The target is a bacterial toxin of the RelE/StbE family, the toxic partner in an addiction module.

Target sequence: MAKYKLAYLHPAETDILGIVRFHAEQVGPASAREIYRSIREQIGRLQDFPMLGPIHPDPELAALNYRKLVLTKTYVAVYRLIDDTVTIYRVVNGKTDYPKLLK

The binder is a 118-residue nanobody with this starting sequence: QVQLVESGGGLVQPGGSLRLSCAASGFRVRWSHMTWVRQAPGKGPEWIAVIDIFGDTRRTDSTKGRFTISRDNAKNTLYLQMTSLKPEDTALYYCAKLSLFNWGIEYRGPGTQVTVSS

The target site combines helix residues Glu13, Ile16, Leu17, Val20, Arg21, Ala32, Arg33, Tyr36, Ile39 and Arg40 with strand residues Leu6 and Tyr8. Numbering is sequential along each chain, without an antibody scheme.

All structures and outcomes here are computed, and none is confirmed by experiment. Each trial is built on and compared with the reference, the best design so far.

## Trial 1: position 106

Problem: Is lysine in place of Glu106 affinity-enhancing, affinity-reducing or neutral?

Solution: Neutral, in the prediction, so the reference stands. This CDR3 replacement turns a like-charge pairing with target Glu13 into a salt bridge. That looks favorable, and the contacts do not explain the lack of gain.

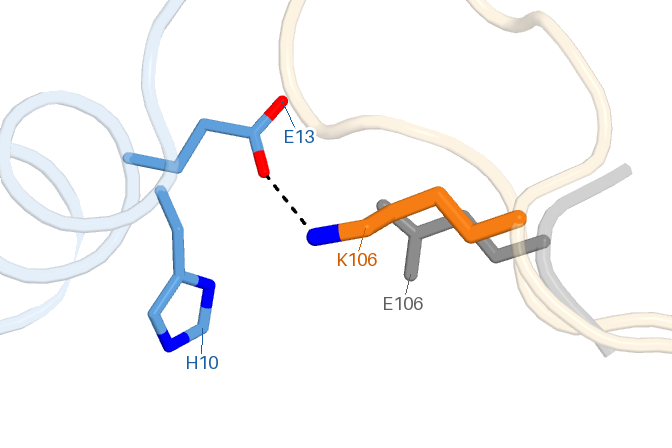
Lysine (orange) in place of Glu106 (gray), with target His10 and Glu13 in blue. Each close-up shows one of several predicted models, with close polar atoms joined by dashes; the text counts only contacts that most of the models share.

## Trial 2: position 102

Problem: Does threonine in place of Asn102 improve binding?

Solution: Yes, predicted binding goes up, and this becomes the reference. Asparagine has no stable partner, whereas threonine rests against target Tyr8, perhaps through its methyl group. Its CDR3 neighbors also engage: Ser99 and Trp103 hydrogen-bond to target Glu13 and Tyr36 respectively, and Phe101 reaches target Ile39.

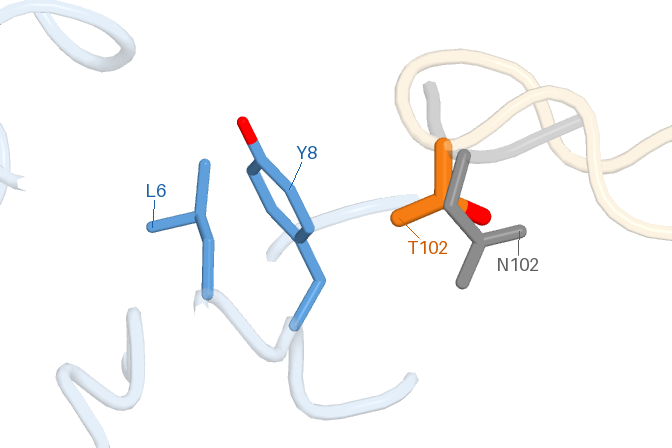
Threonine in place of Asn102, with target Leu6 and Tyr8.

## Trial 3: position 103

Problem: Does glutamate in place of Trp103 compromise binding?

Solution: Yes, modelled binding is compromised, so Trp103 stays. Glutamate loses the hydrogen bond to target Tyr36 and finds no lasting substitute. The Ser99 bond to target Glu13 and the Phe101 contact with target Ile39 also go, suggesting that tryptophan steadies the loop.

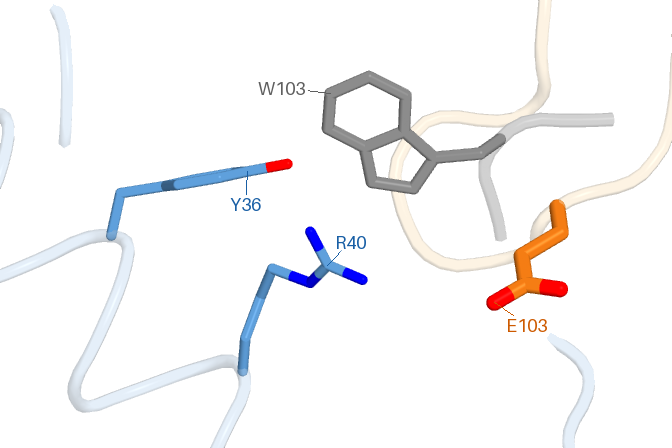
Glutamate in place of Trp103, with target Tyr36 and Arg40.

## Trial 4: position 53

Problem: How should threonine in place of Ile53 be classified?

Solution: As affinity-reducing in the prediction, and it is dropped. Isoleucine in CDR2 lies against target Tyr36, a contact the smaller, more polar threonine does not hold. CDR3 also loses contacts with target Glu13, Ile16 and Ile39, so nonpolar bulk here may support the wider interface.

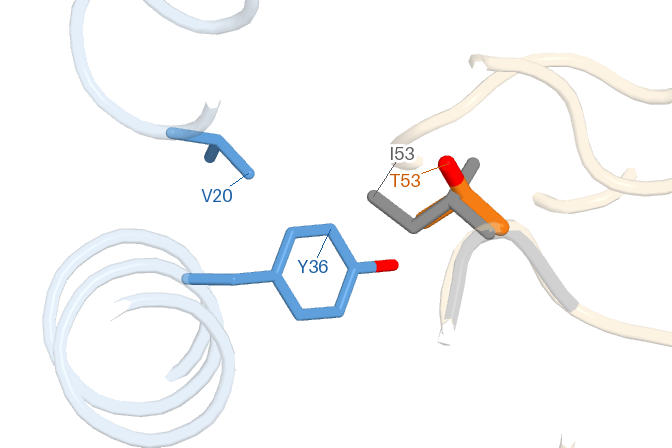
Threonine in place of Ile53, with target Val20 and Tyr36.

## Trial 5: positions 53 and 101

Problem: Do arginine in place of Ile53 and tyrosine in place of Phe101 improve binding?

Solution: No, predicted binding is far worse, and neither is kept. In the reference, Ile53 meets target Tyr36, while Phe101 sits among target Tyr8, Ile16, Tyr36, Ile39 and Arg40. The variant cannot be placed reliably. Adding a charge and a hydroxyl may disrupt this largely nonpolar packing, but their effects cannot be separated.

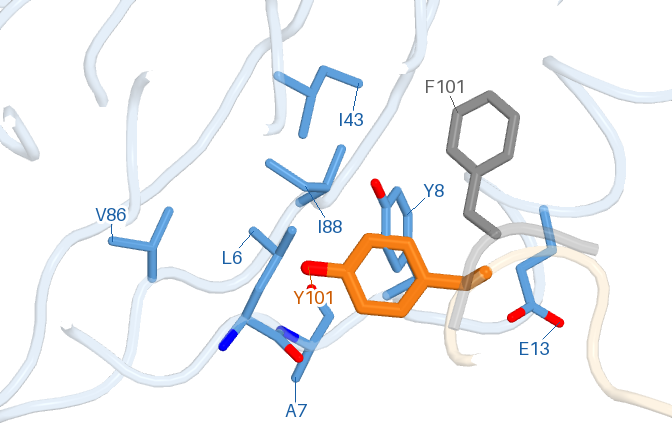
Tyrosine in place of Phe101, overlaid on the reference pose, with target residues including Leu6, Tyr8, Glu13 and Ile43.

## Trial 6: positions 56 and 106

Problem: Do isoleucine in place of Asp56 and tyrosine in place of Glu106 compromise binding?

Solution: No, computed binding is intact, and the reference is unchanged. CDR2 loses its salt bridge to target Arg33. Tyr106 removes the like charge near target Glu13 but only grazes it and target His10, while the Leu100 backbone gains a hydrogen bond to that glutamate. Either the bridge matters little or the changes offset each other.

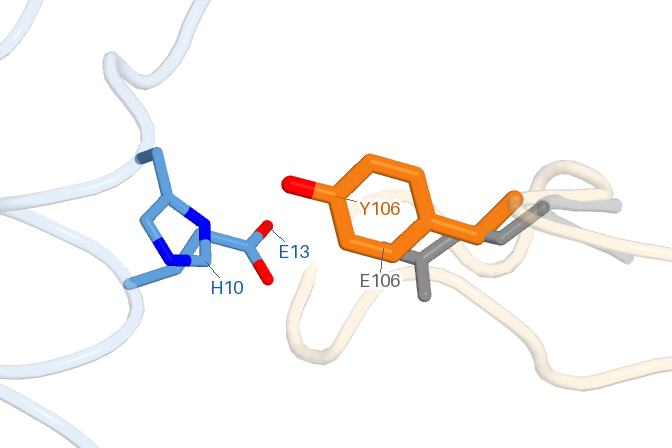
Tyrosine in place of Glu106, with target His10 and Glu13.

## Trial 7: positions 54 and 106

Problem: Is tryptophan in place of Phe54, with serine in place of Glu106, affinity-enhancing, affinity-reducing or neutral?

Solution: The pair is predicted to be neutral and is not adopted. Like phenylalanine, tryptophan in CDR2 covers target Val20, Ala32, Arg33 and Tyr36, so a larger ring seems tolerable. Ser106 sheds the charge near target Glu13 and has no regular partner. Binder Trp31 picks up target Ala24, while Ser99 and Trp103 lose their hydrogen bonds.

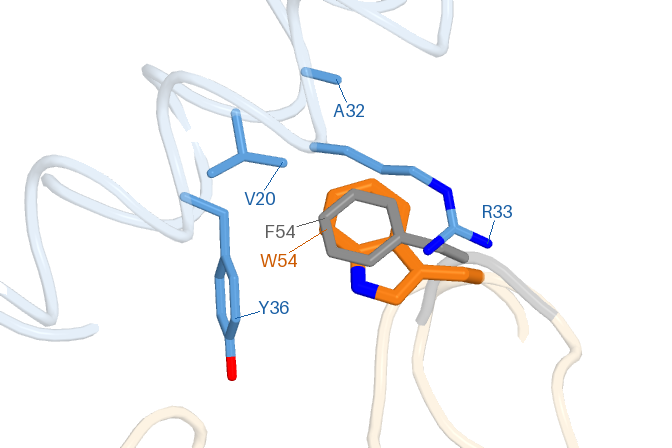
Tryptophan in place of Phe54, with target Val20, Ala32, Arg33 and Tyr36.

## Trial 8: positions 54 and 99

Problem: Does glycine in place of both Phe54 and Ser99 improve binding?

Solution: No, expected binding is far worse, and both are discarded. No dependable bound arrangement emerges. Glycine removes the ring that covers target Val20 and Tyr36 and the hydroxyl that bonds to target Glu13, and it may loosen both loops. Either replacement could be responsible.

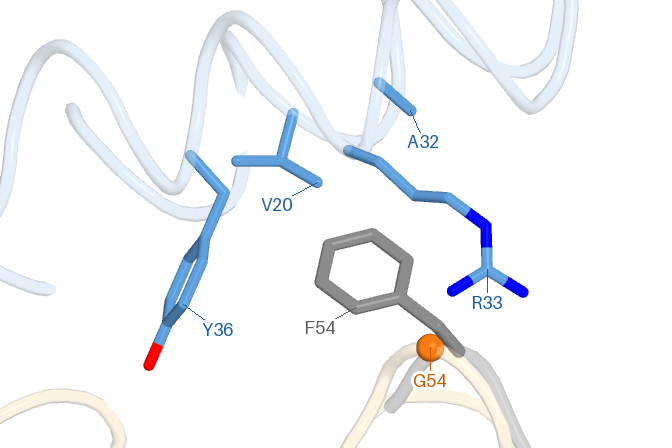
Glycine in place of Phe54, overlaid on the reference pose, with target Val20, Ala32, Arg33 and Tyr36.

## Trial 9: positions 31 and 99

Problem: Do aspartate in place of Trp31 and methionine in place of Ser99 compromise binding?

Solution: They don't; they greatly strengthen predicted binding, and both enter the reference. In CDR1, tryptophan leans on target Leu17 and Arg21, whereas aspartate keeps the leucine contact and forms a salt bridge with the arginine. Met99 gives up serine's hydrogen bond and only brushes target Glu13. The backbones of binder Arg30 and Leu100 gain bonds to target Arg21 and Glu13 respectively. Charge pairing is a plausible cause, though neither replacement is tested alone.

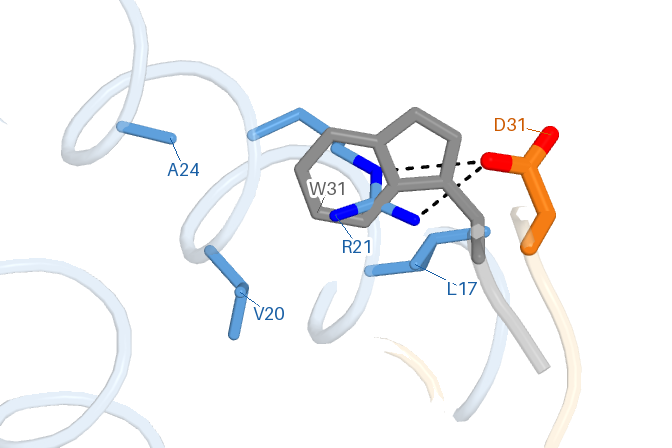
Aspartate in place of Trp31, with target Leu17, Val20, Arg21 and Ala24.

## Trial 10: position 103

Problem: How should phenylalanine in place of Trp103 be classified?

Solution: As strongly affinity-reducing in the model, so Trp103 remains. Phenylalanine settles against target Arg40 but cannot hydrogen-bond to target Tyr36, which also loses packing from binder His33. Since glutamate loses the same bond, tryptophan's ring NH probably matters.

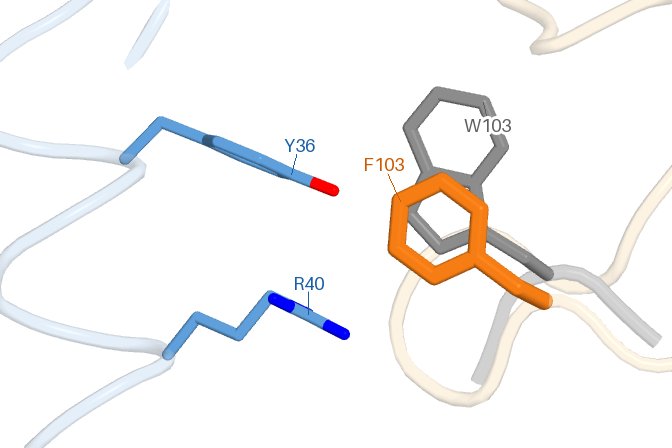
Phenylalanine in place of Trp103, with target Tyr36 and Arg40.

## Trial 11: position 31

Problem: Does glutamate in place of Asp31 improve binding?

Solution: No, it is predicted to bind worse, and Asp31 stays. The salt bridge to target Arg21 survives, but the contact with target Leu17 and both backbone bonds gained in trial 9 disappear. With charge unchanged, the extra length probably spoils the fit.

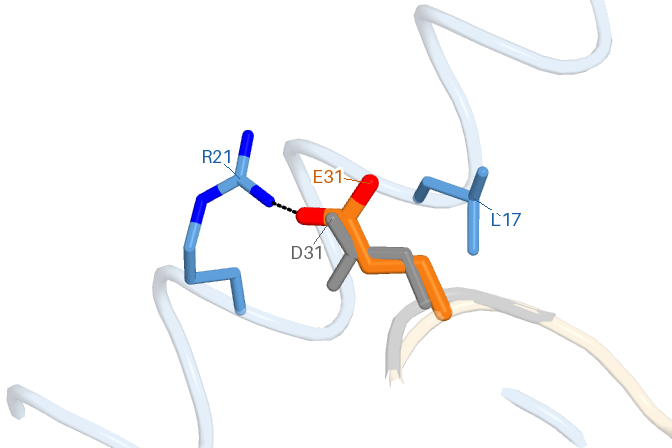
Glutamate in place of Asp31, with target Leu17 and Arg21.

## Trial 12: position 101

Problem: Does methionine in place of Phe101 compromise binding?

Solution: It doesn't; computed binding strengthens, giving a new reference. Methionine keeps the contacts with target Tyr8, Ile16, Tyr36 and Arg40 and adds a backbone hydrogen bond to target Glu13. Its flexibility may let the loop seat better, although it misses target Ile39, and binder His33 and Ile53 no longer press against target Tyr36.

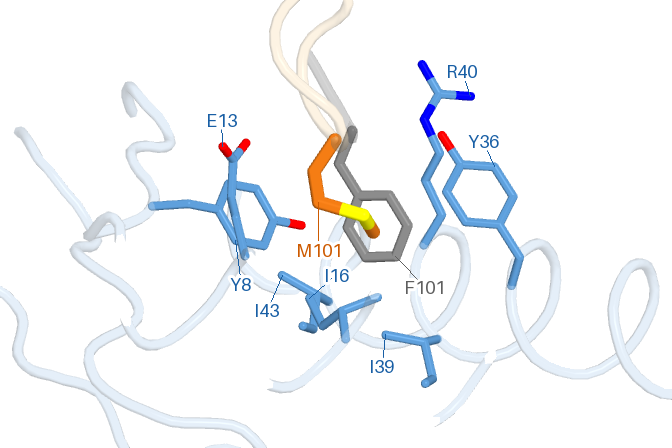
Methionine in place of Phe101, with target residues including Tyr8, Glu13, Ile16, Tyr36 and Arg40.

## Trial 13: position 54

Problem: Is tyrosine in place of Phe54 affinity-enhancing, affinity-reducing or neutral?

Solution: Sharply affinity-reducing, by prediction, so Phe54 is retained. Tyrosine still meets target Val20, Ala32 and Arg33 and hydrogen-bonds to that alanine's backbone, but it loses target Tyr36. Accommodating the hydroxyl may pull the ring out of position.

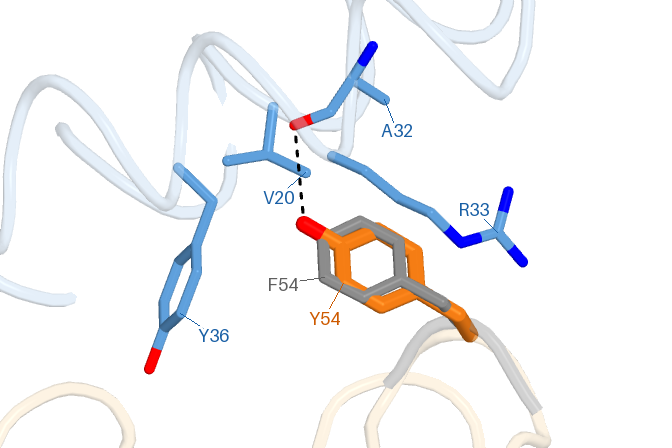
Tyrosine in place of Phe54, with target Val20, Ala32, Arg33 and Tyr36.

## Trial 14: position 101

Problem: Does isoleucine in place of Met101 improve binding?

Solution: No, modelled binding is worse, and Met101 stays. Isoleucine lies against the same target residues but lacks the backbone bond to target Glu13, as phenylalanine does. An unbranched, flexible chain may be what permits that bond.

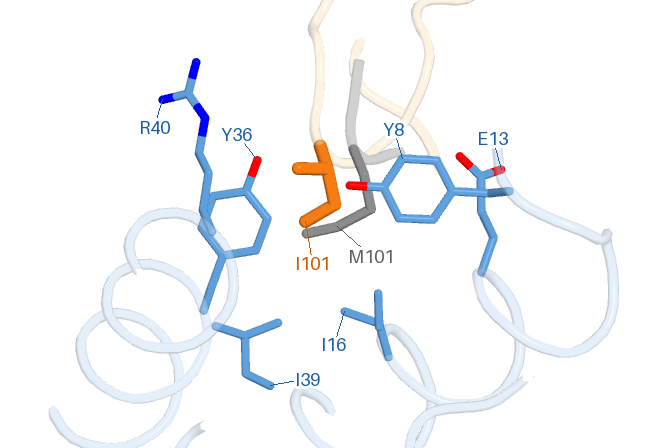
Isoleucine in place of Met101, with target residues including Tyr8, Glu13, Ile16, Tyr36 and Arg40.

## Trial 15: position 100

Problem: Does threonine in place of Leu100 compromise binding?

Solution: Yes, predicted binding is severely compromised, so the reference holds. Threonine preserves this CDR3 position's backbone bonds but loses leucine's packing against target Glu13, Ile16, Leu17 and Tyr36, probably the main cost. Binder Ile53 regains target Tyr36, but binder Arg30 loses its bond to target Arg21, and binder Arg28 brings a like charge near that residue.

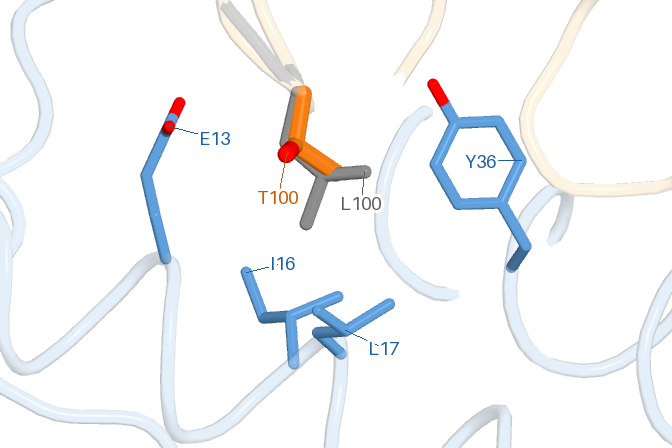
Threonine in place of Leu100, with target Glu13, Ile16, Leu17 and Tyr36.

## Trial 16: position 53

Problem: How should leucine in place of Ile53 be classified?

Solution: As neutral in the prediction, leaving Ile53 in place. In this reference, isoleucine only skims target Leu17, Val20, Arg21 and Tyr36, and leucine skims the first three. Similar size and nonpolar character may explain why leucine is tolerated where threonine is not.

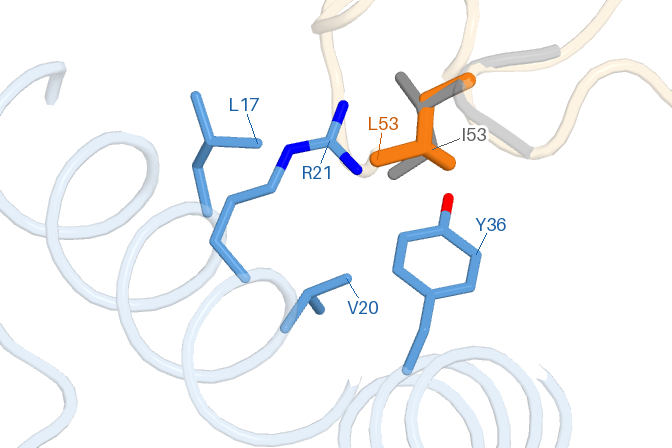
Leucine in place of Ile53, with target Leu17, Val20, Arg21 and Tyr36.

## The overall best design

The trial 12 design ranks best, with predicted binding far better than the start. It carries aspartate in place of Trp31, methionine in place of both Ser99 and Phe101, and threonine in place of Asn102.

Final sequence: QVQLVESGGGLVQPGGSLRLSCAASGFRVRDSHMTWVRQAPGKGPEWIAVIDIFGDTRRTDSTKGRFTISRDNAKNTLYLQMTSLKPEDTALYYCAKLMLMTWGIEYRGPGTQVTVSS

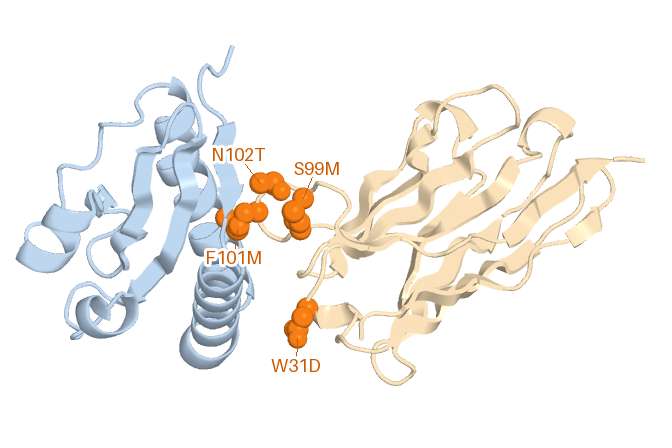
The final complex, with the target pale blue, the binder pale orange and the replaced side chains as orange spheres.

## What this target wants

The predictions favor a binder that surrounds target Tyr36 with nonpolar packing from Phe54, Leu100 and a flexible Met101, plus hydrogen bonds from His33 and Trp103. Beside that core, they favor Thr102 against target Tyr8 and a short acidic Asp31 facing target Arg21. Binder position 53 suits isoleucine or leucine, and position 106 appears permissive. The separate contributions of Met99 and of the Asp56 salt bridge to target Arg33 remain unresolved.

In the binder, the predictions disfavor threonine at 53 or 100, tyrosine at 54, the longer acid at 31, isoleucine at 101, and glutamate or phenylalanine at 103. They also disfavor paired glycines at 54 and 99, and arginine at 53 combined with tyrosine at 101.